Client: How does an antibody grip a site that mixes small residues and exposed backbone with greasy and charged side chains? The target is a flagellar FlbD family protein from Thermoleophilia, possibly just one domain of it.

Target sequence: MITLHKLSGAAFVLNADLIETVESTPDTLITLVDRRRFMVAESVEDVVDAFTRYRRNVMNTPFMSGTMTAAEMAAS

Starting antibody Fv: VH: EVHLQQSGPELVKPGASVKMSCKTSGYGSTSNILHWMKQSHGKSLEWIGGISLKSGKTTYNQKFKVRATLTVGRSSSTAYMDLRSLTSEDSAVYYCVRQVFIRGDSILVWGAGTTVTVSS VL: DIVLTQSPGSLTVSLGQRATISCRASESLRLADLELLHWYQQKPGQSPKLLIYRASNLNFGIPARFNGSGSGTDFALTINPVEADDVATYFCQQSVREPLTFGGGTKLEIK

The predicted pose of the binder on its target:
């Protein structure tokens, strides 16, 4: 999930995995894979940065002490 | 860094209109939206509305929508607020405000304010 | 509209003591794991200055003697120790729902 802001300044959360396109029109328009559209206060660059930070956090989520093998992760 | 320069103080009569300006400059991770806030003396702040500096699209607090008009200059980073049919209750400091985005969070950066005094 | 109720309306403390300011919201200010309540300091004749964002995060350049806490509908700003430079009015502000709204303010004075 990423936090974005409506044109009024109010916050909302979006499932970033559903983003299909991000366009400048000239305001930033986010189109989801299910065709829903959101106009946001962030720039296209800001949305891309938020998505990149989201993906980094998902891929770098710390595990408990120690390391897990691929087999251990699959058995979980 | 984001800078906001607001127009000078206004002294007006009841029933008149006032138009104030806010020039934005500087760079950073900022929204295209410029907000306007009202603060009457000794009172809290109220959000009047916001305008996109790129598209001119507006959002208004219902309380202010009848008497406030937000506009933007096309060739400059200047926004305007026009208040009409002024009464003594409109005597206040009016702030323009930019959002700055920090790691997905939004914070507000304030101008110095424009003082409007509606004399009897 | 989300109503933010601050208490007390004014507060007088001695230098070096702790000041605590309360903000109560008419609805939860929680969005996912975030608490979208912000604190501002306003000195006479000046614009508001951000102290704390998202309930507990110090803004850049703000001294560690300012501390934000709380969740949901109940939030607090604590100043410890209070210094002469802290004479100001303090506001809470929510960013969860349009319209953006502010608390009524708390004036801090020093004996």

Consultant: It has to fit shallow surfaces closely while finding partners for the polar groups it covers. All the structures and outcomes here are computed from models of the interface, not measured. Numbering runs sequentially along each chain, and residues without a VH or VL label are the target's.

At the start, VH covers the loops around Leu7, Asp27 and Ala41, while VL lies along the strand from Ala11 to Val13.

Client: What happens with VH Gln99 to Val and VL Arg97 to Glu, in CDR-H3 and CDR-L3?

Consultant: Computed binding goes down sharply. VH Gln99 only grazes His5, Gly9 and Ala41 beforehand, and VL Arg97 grazes Ala10. One mutation removes an amide and the other reverses a charge, but the mutant cannot be placed reliably, so the cause is unclear. The starting design remains the incumbent.

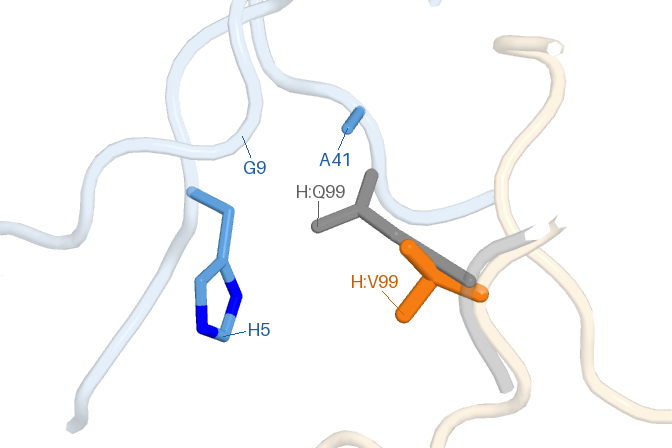
VH Gln99 to Val near His5, Gly9 and Ala41, with the old side chain gray, the new one orange and target residues blue. Dashes in these pictures mark polar contacts in a single prediction; the text follows the consensus of the predictions, so the two can differ.

Client: And VH Lys57 to Arg in CDR-H2, with VL Leu36 to Phe in CDR-L1?

Consultant: Computed binding goes up, and both mutations carry forward. VH Arg57 keeps the lysine's contact with Leu7 and adds a salt bridge to Asp27. VL Phe36 rests against Thr3 and Ala11, where leucine only brushed Ala11. The charge pairing and broader ring plausibly outweigh two losses: the hydrogen bond from VH Ser29 to Asp46, and VL Leu34's contact with Thr3.

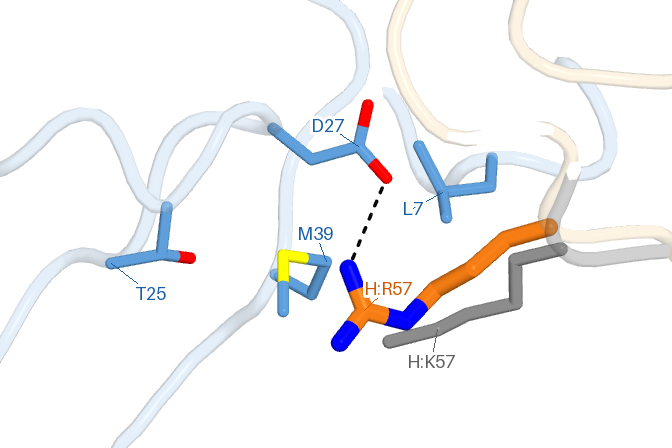
VH Lys57 to Arg near Leu7, Thr25, Asp27 and Met39, with the old binder laid onto the new pose.

Client: What about VH Ser31 to Val in CDR-H1, with VH Ser55 to Asn in CDR-H2?

Consultant: There is a large drop in computed binding. In the incumbent, VH Ser31 skims Ala41, while VH Ser55 lies against Pro26 and hydrogen-bonds to Asp27. Asparagine might not reproduce that short hydroxyl's geometry, but without a trustworthy pose for the mutant this is conjecture.

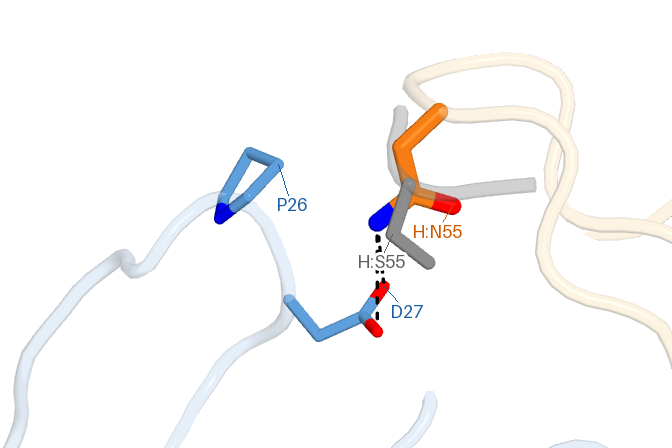
VH Ser55 to Asn beside Pro26 and Asp27.

Client: Suppose we take VH Ser52 to Phe in CDR-H2 and VH Arg103 to Tyr in CDR-H3?

Consultant: That pair sends computed binding down. VH Phe52 touches Leu7, Asp27 and Ala41 but gives up serine's hydrogen bond to Asp27. VH Tyr103 leans on Arg53, which the arginine hardly reached. Covering a carboxylate with a ring that cannot hydrogen-bond may cost more than the added contact returns.

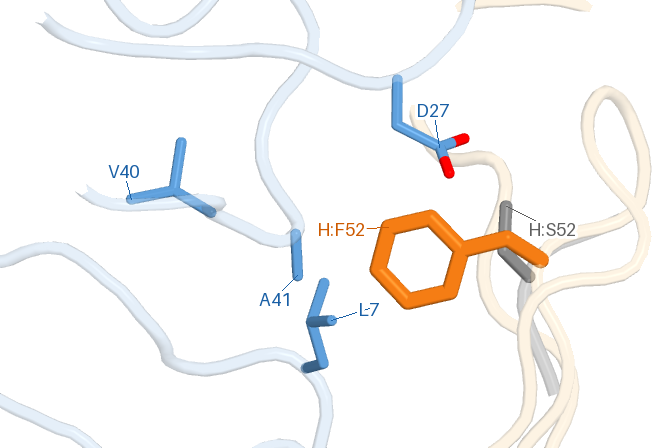
VH Ser52 to Phe among Leu7, Asp27, Val40 and Ala41.

Client: How does VH Phe101 to Arg in CDR-H3 fare, alongside VL Val96 to Leu in CDR-L3?

Consultant: Computed binding falls steeply. The incumbent's VH Phe101 sits against His5, Ala41 and Glu42, whereas VL Val96 has only glancing contact with Ala10 and Ala11. Replacing a well-seated ring with a flexible charge is the likelier cause, though the prediction settles on no dependable pose.

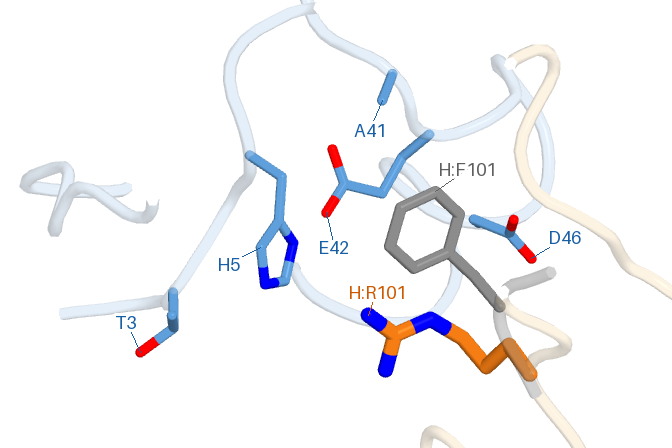
VH Phe101 to Arg with Thr3, His5, Ala41, Glu42 and Asp46.

Client: And VH Leu108 to Phe in CDR-H3, with VL Glu98 to Asp in CDR-L3?

Consultant: Up goes computed binding, making this mutant the incumbent. The shorter VL Asp98 keeps the hydrogen bond to Ser8 with less packing, and neighbouring VL Leu100 now settles against Gly9 and Ala10. Neither residue at VH position 108 steadily touches the target. The loops may seat better, but either mutation could be responsible.

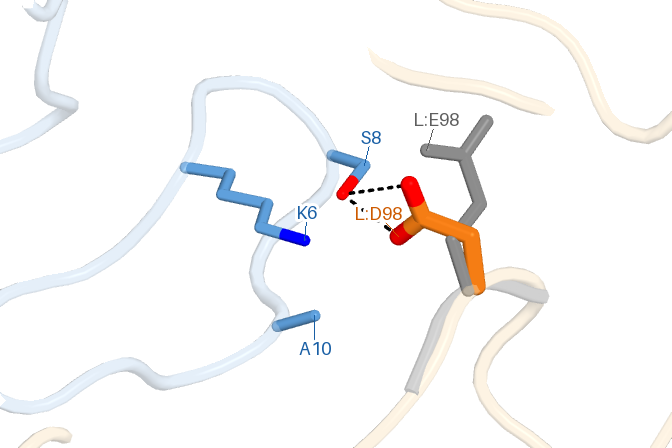
VL Glu98 to Asp near Lys6, Ser8 and Ala10.

Client: What comes of VH Arg103 to Leu with VL Leu100 to Asp, in CDR-L3?

Consultant: Computed binding goes a long way down. VH position 103 now hydrogen-bonds to Arg53 through its backbone, and leucine preserves that. VL Asp100, however, lets go of Gly9 and Ala10, which offer a carboxylate no countercharge, so I suspect that mutation. VH Ser106 also leaves His5, although VH Gln99 gains a hydrogen bond to Gly9's backbone.

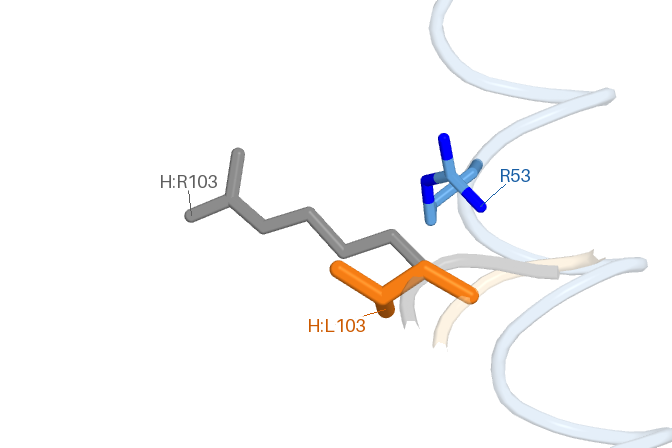
VH Arg103 to Leu beside Arg53.

Client: What about VH Ser52 to His with VL Phe36 to Tyr?

Consultant: The mutant's computed binding is far lower. VH His52 contacts Leu7 and Ala41 and hydrogen-bonds to Ala41's backbone, but loses the bond to Asp27. VL Tyr36 keeps the ring's contacts and adds a hydrogen bond to Thr3. Elsewhere, VH Arg57 and VH Gln99 gain contacts, while VH Arg103, VH Ser106 and VL Leu100 lose some. Both rings tried at VH position 52 sacrifice the Asp27 bond, which suggests the small hydroxyl matters.

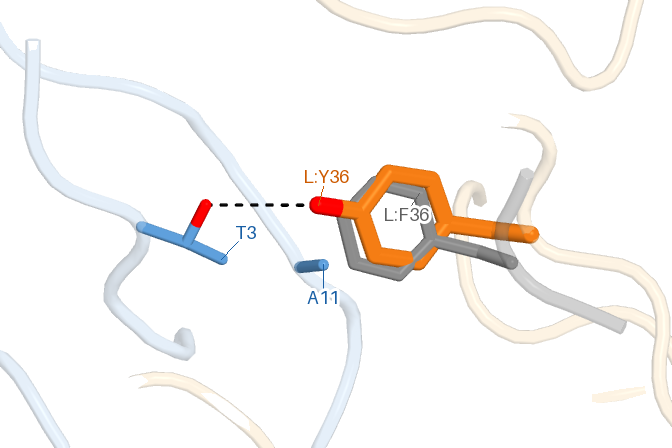
VL Phe36 to Tyr beside Thr3 and Ala11.

Client: And VH Gly104 to Glu in CDR-H3, with VL Leu100 to Phe?

Consultant: Computed binding holds about level, so the incumbent stays. VH Glu104, like glycine, only brushes His5 and Arg53. VL Phe100 covers Gly9 and Ala10 as leucine does, consistent with a preference for something nonpolar there. Gains at Gly9 and Ser8 come with other contacts lost at Leu7, Ser8 and Arg53.

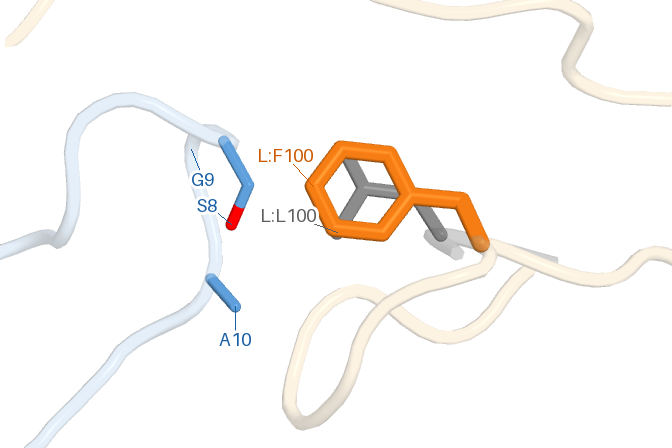
VL Leu100 to Phe near Ser8, Gly9 and Ala10.

Client: Where does VH Ser55 to Trp with VH Arg103 to Asp lead?

Consultant: To a decline in computed binding. VH Trp55 lies against Pro26 and Asp27 without serine's hydrogen bond. VH Asp103 forms no salt bridge with Arg53 despite their opposite charges, and the backbone bond there disappears. VH Gln99 gains its bond to Gly9, but stripping another partner from Asp27 may matter more.

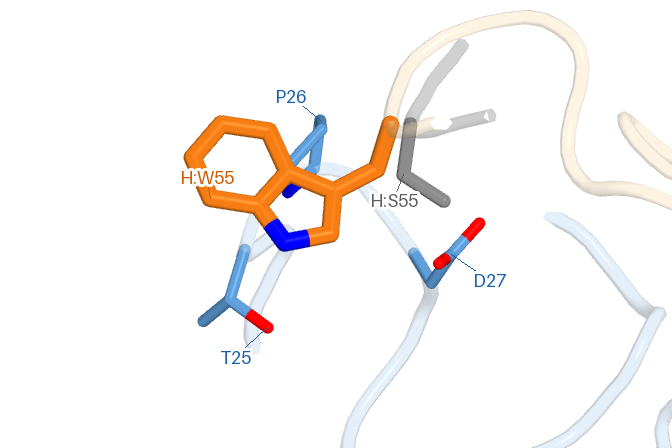
VH Ser55 to Trp with Thr25, Pro26 and Asp27.

Client: How about VH Lys54 to Leu in CDR-H2, with VH Arg103 to Lys?

Consultant: Computed binding is essentially unchanged, and neither mutation is kept. VH Leu54 meets Pro26 just as lysine does, so that contact probably needs only a hydrocarbon surface. VH Lys103 loses the backbone bond to Arg53, suggesting that this bond is dispensable.

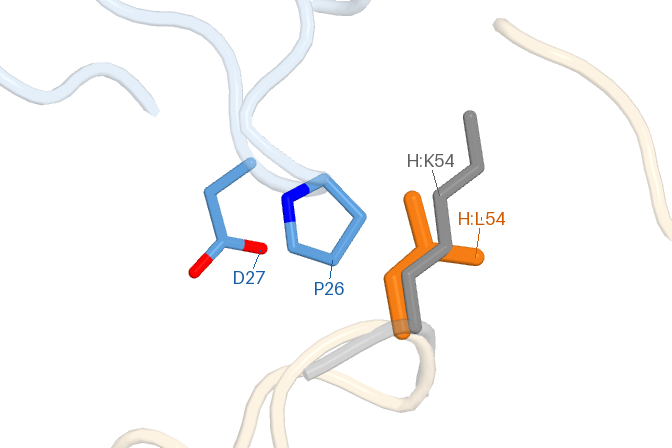
VH Lys54 to Leu beside Pro26 and Asp27.

Client: And VH Thr30 to Tyr with VH Ser31 to Lys, both in CDR-H1?

Consultant: Again computed binding scarcely moves, and the incumbent stands. VH Thr30 skims Ser43 and Asp46, while tyrosine finds no lasting contact. VH Lys31 grazes Ala41, as serine does, and also Ser43. VL Leu100 slips off Gly9. These CDR-H1 positions appear peripheral enough to accept larger side chains.

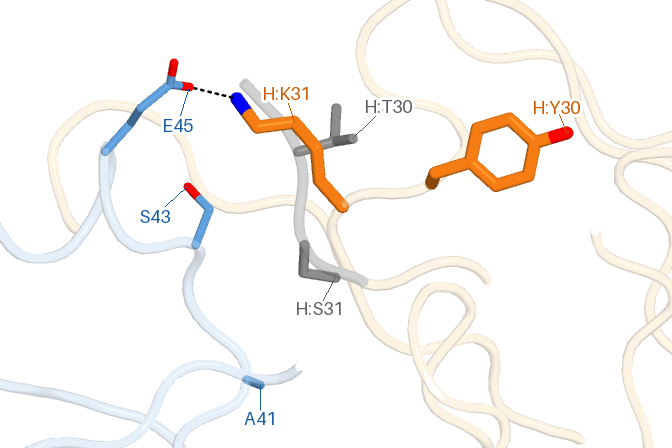
VH Ser31 to Lys and VH Thr30 to Tyr near Ala41, Ser43 and Glu45.

Client: What happens with VL Leu31 to His and VL Phe36 to Leu, both in CDR-L1?

Consultant: Computed binding goes down. VL His31 retains contact with Phe12 and Val13 and adds a hydrogen bond to Val13's backbone, while VH Ser31 gains contact and a backbone bond at Ala41. But VL Leu36 loses Thr3 and hardly reaches Ala11. The missing ring could explain the drop, as could a more polar residue on a greasy patch.

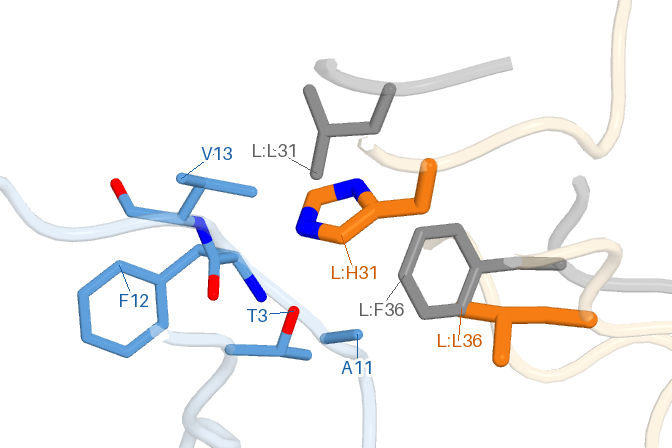
VL Leu31 to His and VL Phe36 to Leu with Thr3, Ala11, Phe12 and Val13.

Client: What about VH Phe101 to Asp with VL Phe36 to Trp?

Consultant: Computed binding drops heavily. VH Phe101's packing against His5, Ala41, Glu42 and, in this incumbent, Asp46 gives way to a carboxylate near Asp46, where repulsion is likely. VL Trp36 keeps Thr3 and Ala11 and reaches His5, while VH Arg103 loses its bond to Arg53. Since both charges tried at VH position 101 accompany large drops, I infer that the ring itself is valuable.

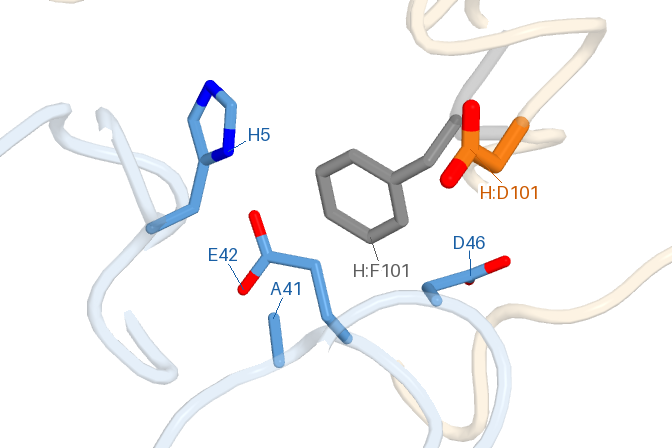
VH Phe101 to Asp among His5, Ala41, Glu42 and Asp46.

Client: And VH Asn32 to Gly in CDR-H1, with VL Ser95 to Thr in CDR-L3?

Consultant: This mutant takes computed binding up and becomes the incumbent. VH Gly32 gives up asparagine's faint contact with Ala41, and VL Thr95 keeps the backbone-to-backbone hydrogen bond with Ala11. VH Gln99 gains a bond to Gly9's backbone and VL Asp98 nestles against Ser8, while VL Leu100 leaves Gly9. That glutamine bond also appears in poorer mutants, so the contacts don't fully explain the gain.

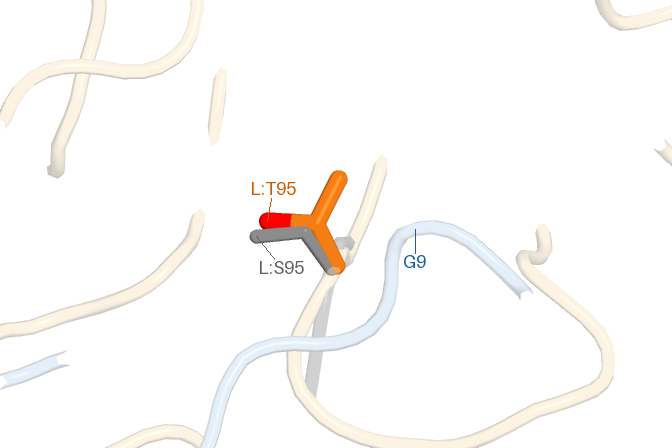
VL Ser95 to Thr, shown with Gly9.

Client: Which design comes out best overall?

Consultant: That one. Its computed binding is far above the start's, with moderate confidence in the predicted interface. It carries VH Asn32 to Gly, VH Lys57 to Arg, VH Leu108 to Phe, VL Leu36 to Phe, VL Ser95 to Thr and VL Glu98 to Asp.

Final sequence: VH: EVHLQQSGPELVKPGASVKMSCKTSGYGSTSGILHWMKQSHGKSLEWIGGISLKSGRTTYNQKFKVRATLTVGRSSSTAYMDLRSLTSEDSAVYYCVRQVFIRGDSIFVWGAGTTVTVSS VL: DIVLTQSPGSLTVSLGQRATISCRASESLRLADLEFLHWYQQKPGQSPKLLIYRASNLNFGIPARFNGSGSGTDFALTINPVEADDVATYFCQQTVRDPLTFGGGTKLEIK

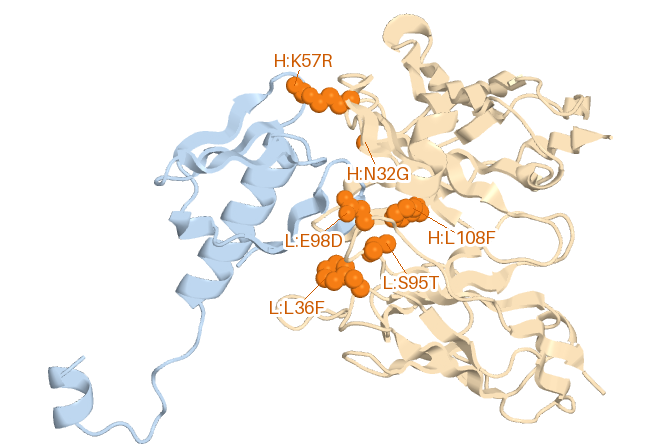
The whole final complex, with the target pale blue, the binder pale orange and side chains that differ from the start as orange spheres.

Client: So what does this target want from a binder?

Consultant: Mutations come in pairs, so individual preferences are inferred. The predictions favor surrounding Asp27 with small hydroxyls at VH Ser52 and VH Ser55 and a positive charge at VH Arg57. They favor nonpolar cover elsewhere: VH Phe101 over His5, Ala41 and Glu42, VH Ile33 against Leu7 and Ala41, VL Phe36 over Thr3 and Ala11, VL Leu31 along Ala11 to Val13, and leucine or phenylalanine at VL position 100 beside Ala10. VL Thr95 pairs with Ala11 through its backbone, and VL Asp98 sits against Ser8.

They disfavor rings in place of the serines at Asp27, either charge at VH position 101, and aspartate at VL position 100. Extra contacts or hydrogen bonds elsewhere do not appear to make up for those losses.